The target is the ribonuclease P protein component from Bacteroidota.

Target sequence: MRPFGFPKSERLNSKKSIETIFLSGKSAFYFPLKAIFTLEDLTGEQAPSQALFVVPKKRFKRAVDRNKLRRRIRESYRLNKHLLNSWCLENKKLIKIAIIYITSEECDYSVIEKAIERLIIEITLNPETNQLTEESK

Starting binder sequence: EEYEMSEEQKELFERVYRRYPDRLEVFIELMYEYVPEEKVEAKIARVLSKYLEKKSELKDEELDKEVHQELVFALIDLLFSQ

Structure prediction before any mutation:
Amino acid sequence: MRPFGFPKSERLNSKKSIETIFLSGKSAFYFPLKAIFTLEDLTGEQAPSQALFVVPKKRFKRAVDRNKLRRRIRESYRLNKHLLNSWCLENKKLIKIAIIYITSEECDYSVIEKAIERLIIEITLNPETNQLTEESK
Amino acid sequence: EEYEMSEEQKELFERVYRRYPDRLEVFIELMYEYVPEEKVEAKIARVLSKYLEKKSELKDEELDKEVHQELVFALIDLLFSQ
Repeated sequence: MRPFGFPKSERLNSKKSIETIFLSGKSAFYFPLKAIFTLEDLTGEQAPSQALFVVPKKRFKRAVDRNKLRRRIRESYRLNKHLLNSWCLENKKLIKIAIIYITSEECDYSVIEKAIERLIIEITLNPETNQLTEESK
Repeated sequence: EEYEMSEEQKELFERVYRRYPDRLEVFIELMYEYVPEEKVEAKIARVLSKYLEKKSELKDEELDKEVHQELVFALIDLLFSQ
């Protein structure tokens, strides 16, 4: 397995996990990306993070363009996920995250990578920001 | 495209969409990636019809929450049945 691989255990593909994210997930934003995520207690030998990546069809009609952007987002995440994984392990948390491209412009890789880093920082360094989405209970 | 939503269905969908824009919009776009658009649209229309029949039984906020939940459940069931 490659050291920066995206193994099956880190893919968000559980029916229930996807339901929970899109019913009650918390949000973080850094242009051109939005993250919707849940945190739960990490138990056993689970991977500390599970992710999926969305490039909306309404913004990019051709599948080749969507796949290109999705690969850029996934690659950026793969190279930076160690920061998120370390935080999760230290705090005994499992994060389930959907990362969404929210513009119709094809951004350069460096813009996408900066957004990934900033989203991880927002999620891991500001737990009180995560609590702001709970005010609407 | 074989199915057209009624104006009442469109209005309910738009209201629910405005109430849950981050979660519902992204979720629908995820479904379009993996499920044919016409199947997604037909399933949405069926959920909306069910809840239009219940419109007078629930407050708008409660109705919109239930519609959002059922859209997520029904479309995920559709996705996993592919």

All structures and effects on binding described here are computed predictions, presumably reasonable but not measured.

Next to the starting sequence, the V72N variant is predicted to bind the target far worse. V72, in binder helix 3, rests against target E19 and L23, whereas the asparagine variant cannot be placed on the target with confidence. Covering a polar amide at this largely nonpolar contact is probably costly. The starting binder remains the parent sequence.

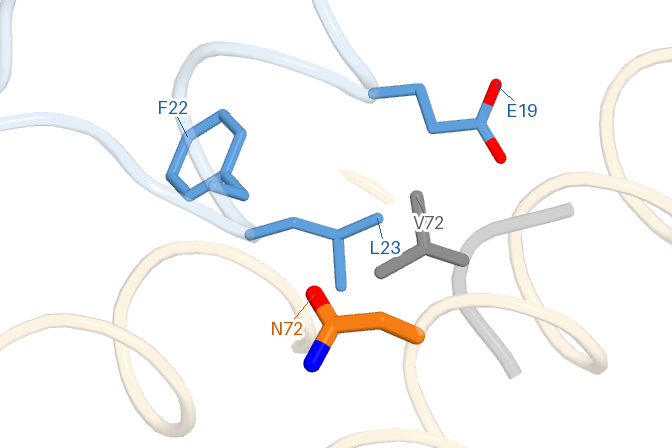
V72N is shown with target E19, F22 and L23, with the old side chain in gray, the new one in orange and target residues in blue. Here and below, any dashes link polar atoms that lie close in one sampled model; some don't hold up in repeat predictions, and the text doesn't count them.

If F27W/F80T is made, the binder is expected to bind much more weakly. In the parent sequence, F27 of helix 1 lies against target F22, and F80 of helix 3 against target K15. No reliable complex emerges for the variant. The larger indole may crowd F22, or threonine may be too short to cover the aliphatic stem of K15, but the two effects cannot be separated. Neither change is kept.

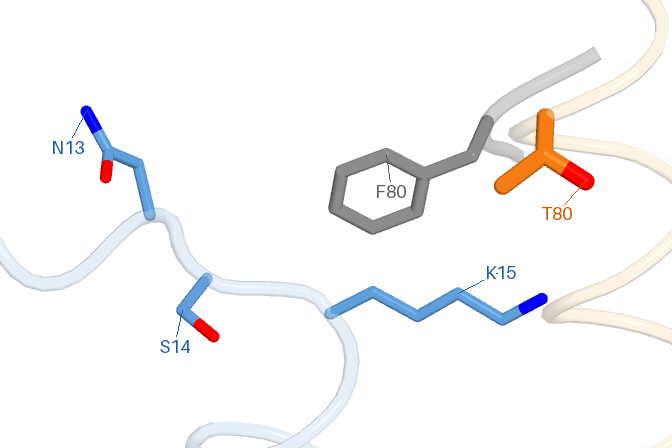
F80T is shown with target N13, S14 and K15.

If R23L/F27L is introduced, the predicted result is a large improvement in binding. Binder R23, in helix 1, contacts target F22, L23 and S24 and hydrogen bonds to the backbone of target L23; its leucine replacement touches only F22. Binder position 27 leaves target F22 and just grazes target I18. The binder also moves, bringing its Y17, Y20 and D22 against target K58, F22 and I36, respectively. Binder E25 loses its salt bridge to target K58, and binder V26 parts from target F22 and I36. Compact aliphatic side chains may settle more easily around F22, although neither change can be credited alone. This design becomes the parent sequence.

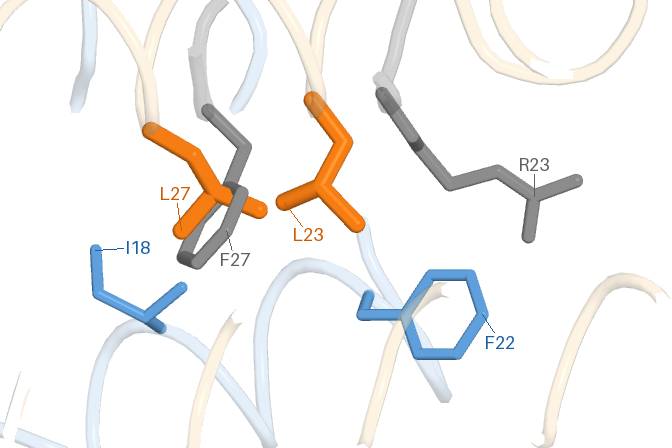
R23L/F27L is shown with target I18 and F22, with the old binder superimposed on the new pose.

The E29A form of the binder is modelled to grip the target less tightly. In the current pose, E29 of helix 1 touches target V54 and forms a salt bridge with target R70. Alanine keeps the V54 contact but cannot pair with arginine, which suggests that the carboxylate is useful in this basic region. A new salt bridge between binder K65 and target E134 apparently does not compensate, and E29 is retained.

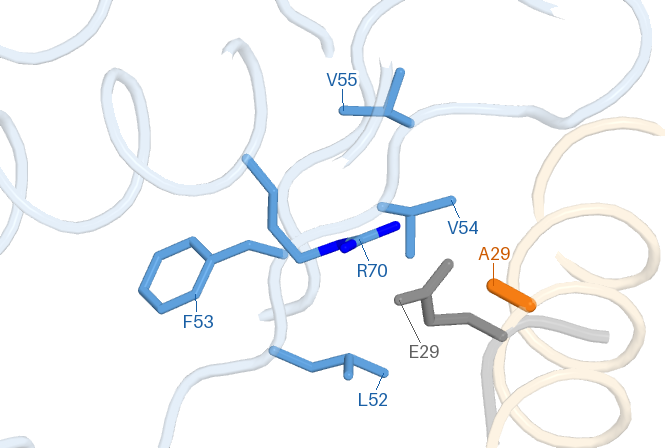
E29A is shown with target L52, F53, V54, V55 and R70.

Compared with the parent sequence, the A45G variant is predicted to bind better. Position 45 lies in binder helix 2, and neither residue makes a lasting contact with the target. The binder changes position, so that its D22 touches and hydrogen bonds to target S27 and its L23 reaches target G25. The contacts of binder Y17, Y20 and D22 with target K58, F22 and I36 disappear. Any effect of glycine is presumably indirect, since no local contact explains the gain. A45G is carried forward.

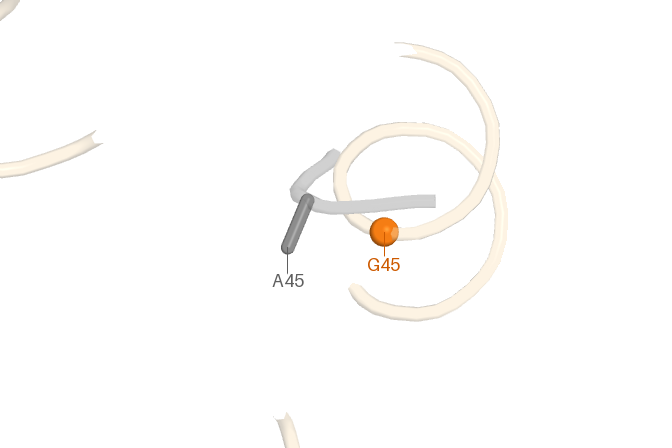
A45G is shown with the old binder superimposed on the new pose and no target residue near enough to draw.

With L30E, the binder is expected to bind far worse. L30, in helix 1, sits against target F22 and V54, and the glutamate variant has no dependable binding mode. A carboxylate would have to shed water to occupy this hydrophobic surface, which is a likely reason for the loss. The parent sequence is unchanged.

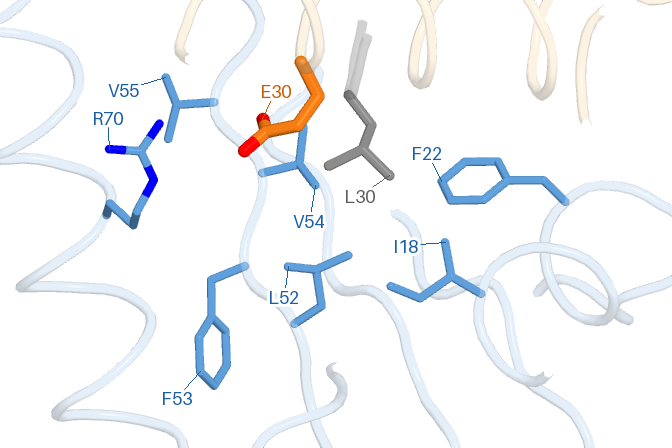
L30E is shown with nearby target residues, including I18, F22, L52, V54 and R70.

Introducing L23W leads to a large predicted impairment of binding. Binder L23 contacts target F22, G25 and I36. Tryptophan keeps F22 and G25 and adds a hydrogen bond to the G25 backbone, but it no longer meets I36. Elsewhere, a backbone hydrogen bond between binder Y32 and target K57 is lost. The bulky ring probably fits this site less well than leucine, despite its added polar contact, and the change is discarded.

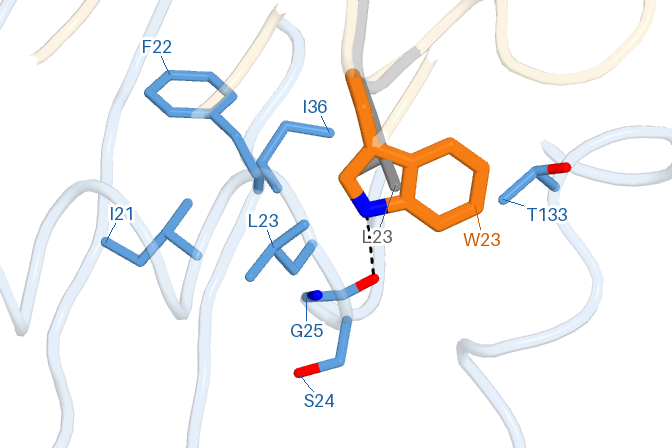
Binder L23W is shown with nearby target residues, including F22, G25 and I36.

The L27M form is predicted to hold the target less tightly. In the parent sequence, binder L27 now lies against target F22, whereas methionine meets target I18 in an altered pose. Binder Y20 gains target F22, binder D22 trades target S27 for I36 and I100, and binder L23 leaves target G25. Both side chains are hydrophobic, so the preference may reflect the branched shape and lower flexibility of leucine. L27 stays.

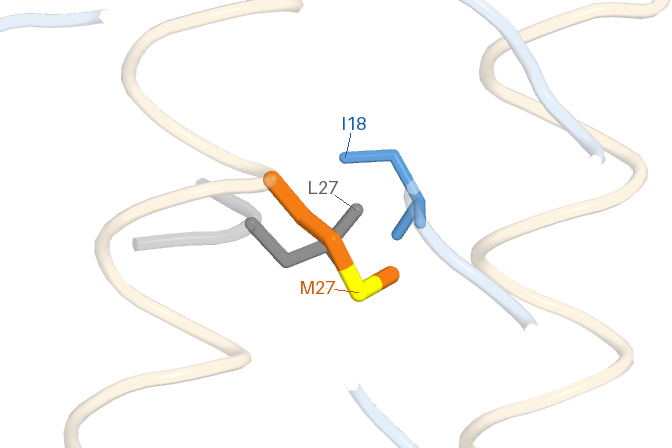
L27M is shown with target I18, with the old binder superimposed on the new pose.

Relative to the parent sequence, the L23F/E25P variant is computed to bind worse. Phenylalanine at binder position 23 touches target F22, G25 and I36, as leucine does. Proline at position 25 removes a salt bridge to target K34 and offers no stable contact in return. Binder D22, E29 and Y32 also lose their respective contacts with target K34, I100 and K57. The missing charge, distortion of helix 1 by proline or the larger ring could each contribute. Both changes are dropped.

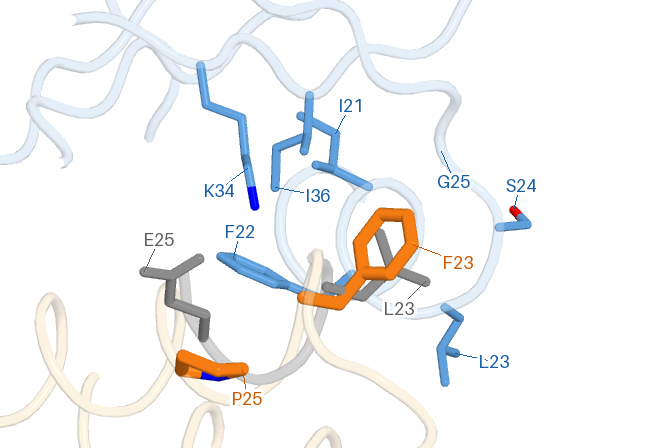
L23F/E25P is shown with nearby target residues, including F22, G25, K34 and I36.

If L30Y/V67A is made, the binder is expected to bind better. Binder L30 contacts target F22 and V54, while tyrosine spans target I18, L52 and V54. Position 67, in binder helix 3, has no persistent target contact before or after. Binder E29 gains a hydrogen bond to the backbone of target K57 as binder Y32 loses its own to that residue. Broader coverage of the hydrophobic surface by the ring is a plausible explanation, although an indirect effect of V67A is not excluded. The pair enters the parent sequence.

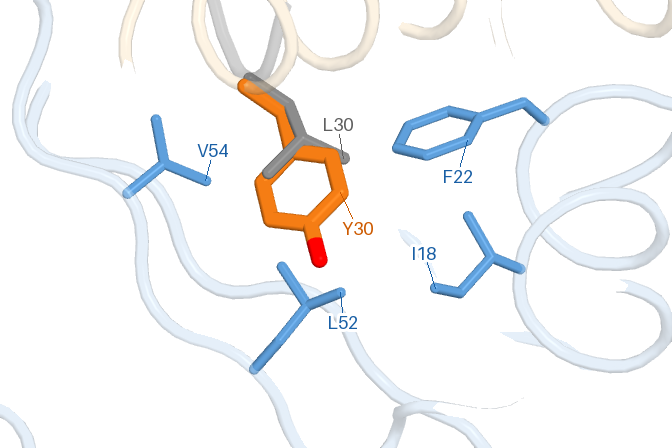
L30Y is shown with target I18, F22, L52 and V54.

For V26F/F80T, the computed verdict is a severe impairment of binding. Binder V26, in helix 1, nestles among target F22, I36 and I100, and binder F80 covers target S14, K15 and I18. The variant yields no trustworthy pose. Phenylalanine may overfill the space that valine occupies, and threonine may leave the other patch uncovered. F80T also appears in the unfavorable F27W/F80T design, but neither pairing isolates it. The parent sequence is retained.

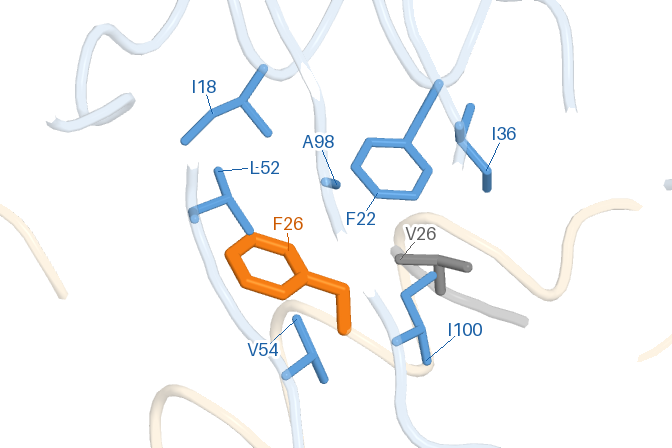
V26F is shown with target I18, F22, I36, L52, V54, A98 and I100.

The L27D/Y30I form is predicted to grip the target far less tightly. In the parent sequence, L27 contacts target F22 and Y30 contacts target I18, L52 and V54; with both replaced, the placement of the binder is uncertain. Aspartate would put a charge beside an aromatic ring, and isoleucine has less reach than tyrosine, so either could weaken the hydrophobic center of the interface. Neither is adopted.

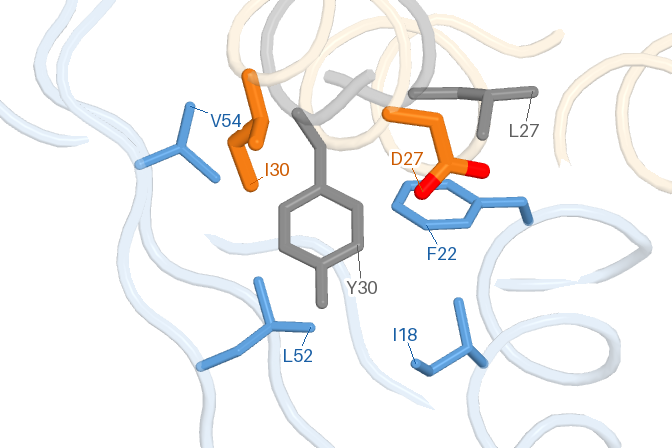
L27D/Y30I is shown with target I18, F22, L52 and V54, with the variant superimposed on the earlier pose.

Next to the parent sequence, the P21R/I76V variant is modelled to bind better. Neither proline nor arginine at position 21 of binder helix 1 engages the target consistently. In helix 3, valine at position 76 meets target K15, I18 and E19, just as isoleucine does. The contacts therefore do not explain the gain, though removing proline might favor the helix, or valine might fit more comfortably. Both changes are carried forward.

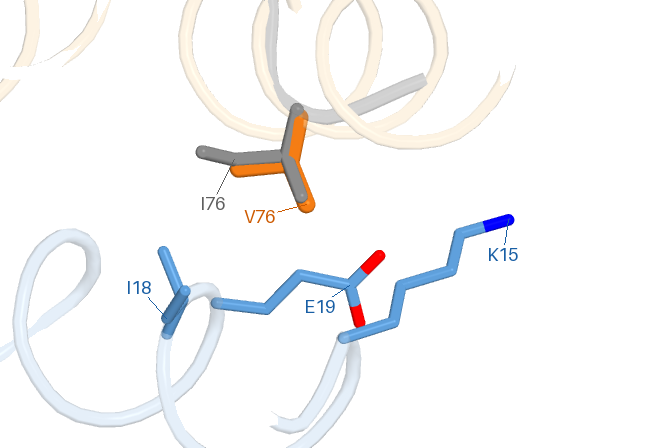
I76V is shown with target K15, I18 and E19.

With E7P/Q9E, the binder is expected to bind about equally well. Both positions lie early in binder helix 1 and lack sustained target contacts in either form, which probably accounts for their tolerance. Binder Y32 picks up a contact with target K57 without evident benefit. The parent sequence stays as it is.

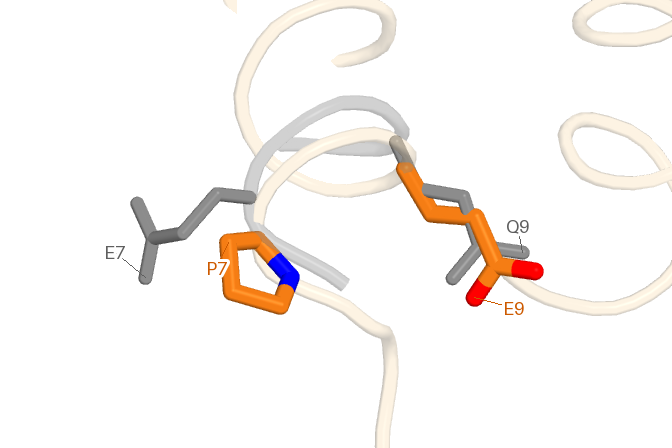
E7P/Q9E is shown with no target residue near enough to draw.

If R21L/E29R is introduced, the prediction is a large loss of binding. Binder R21 has no regular partner on the target, but binder E29 lies against target P56 and K58 and hydrogen bonds to the backbone of K57. The variant cannot be positioned reliably. Reversing the charge beside these lysines is the likelier cause and agrees with the result for E29A, although R21L may contribute. The changes are rejected.

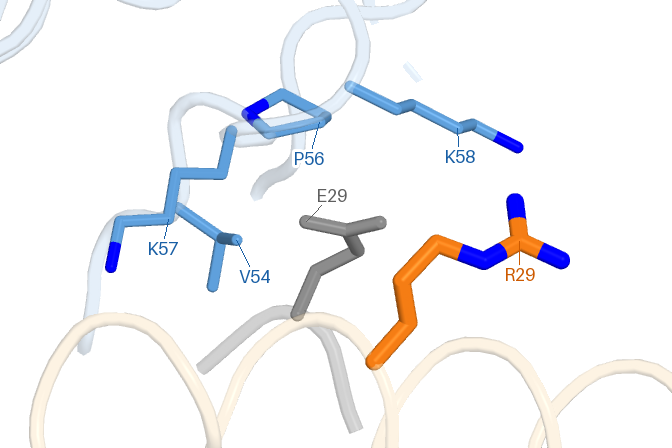
E29R is shown with target V54, P56, K57 and K58, with the variant superimposed on the earlier pose.

The H68F/V76T form is computed to hold the target much more loosely. In binder helix 3, H68 hydrogen bonds to the backbone of target F22 and touches target L23, while V76 contacts target K15, I18 and E19. Neither replacement maintains contact, and the binder is displaced: its D22 loses contacts with target S27 and K34, and its E25 loses the salt bridge to K34. Phenylalanine cannot supply the hydrogen bond, and threonine puts a hydroxyl in place of a methyl group, so either may loosen helix 3 from the target. Neither change is kept.

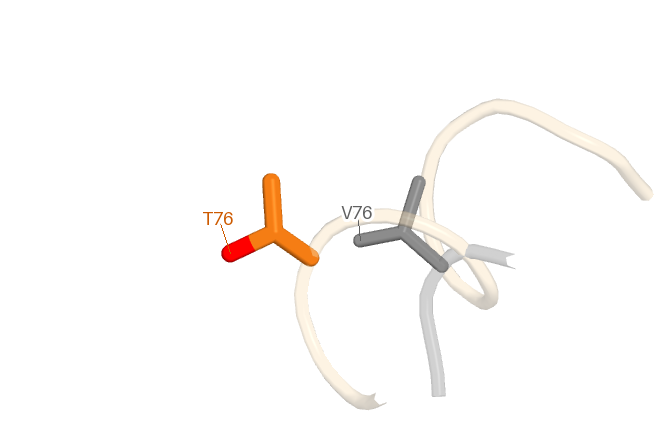
V76T is shown with the old binder superimposed on the new pose and no target residue near enough to draw.

Against the parent sequence, the E25A/V76F variant is predicted to bind far worse. Alanine removes the salt bridges from binder E25 to target K34 and K58. Phenylalanine at position 76 keeps target K15, I18 and E19 and adds F22, but binder F80 withdraws from target N13 and S14, and binder E29 from target K58. The ring may wedge the end of helix 3 outward, and the lost charge pairs may matter as well. The parent sequence is kept.

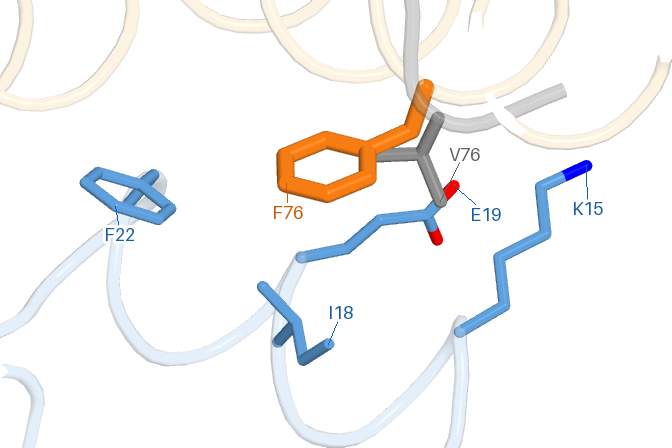
V76F is shown with target K15, I18, E19 and F22.

The best design overall carries P21R/R23L/F27L/L30Y/A45G/V67A/I76V. It is predicted to bind far better than the starting binder, and its interface is modelled with confidence.

Final binder sequence: EEYEMSEEQKELFERVYRRYRDLLEVLIEYMYEYVPEEKVEAKIGRVLSKYLEKKSELKDEELDKEAHQELVFALVDLLFSQ

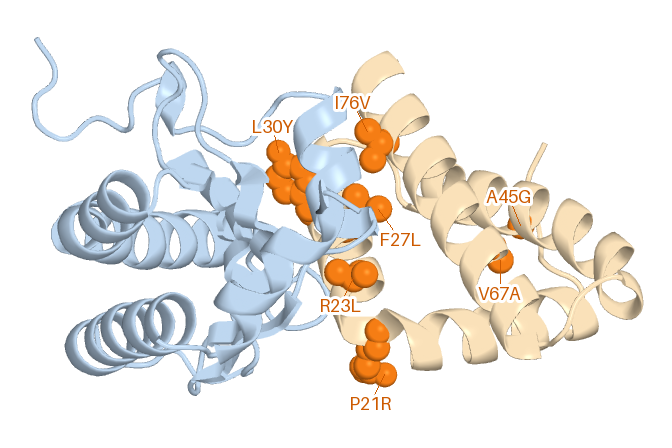
The final complex is shown with the target in pale blue, the binder in pale orange and the side chains that differ from the start as orange spheres.

The predictions favor a binder that covers the hydrophobic surface around target F22 with moderately sized nonpolar side chains. In binder helix 1, these are leucines at 23 and 27 and valine at 26, with room for tyrosine at 30 against target L52 and V54. In helix 3, V72 meets target E19, F22 and L23, V76 meets target K15, I18 and E19, and the aromatic F80 covers target N13, S14, K15 and I18. Binder H68 supplies a hydrogen bond to the target backbone.

Acidic side chains are favored around this core, with binder D22 and E25 facing target K34, and binder E25 and E29 facing the target loop that carries K58. The salt bridges from binder E33 to target R66 and R70, and from binder D77 to target K15, are present in both the starting and final designs but are untested. Away from the interface, glycine at binder position 45 is favored for reasons that remain unclear.

Single changes argue against asparagine at binder position 72, glutamate at 30, tryptophan at 23, methionine at 27 and removal of the carboxylate at 29. Paired changes, with less certainty about the cause, also disfavor bulky rings at 26, 27 and 76, aspartate at 27, threonine at 76 or 80, and loss of E25 or H68.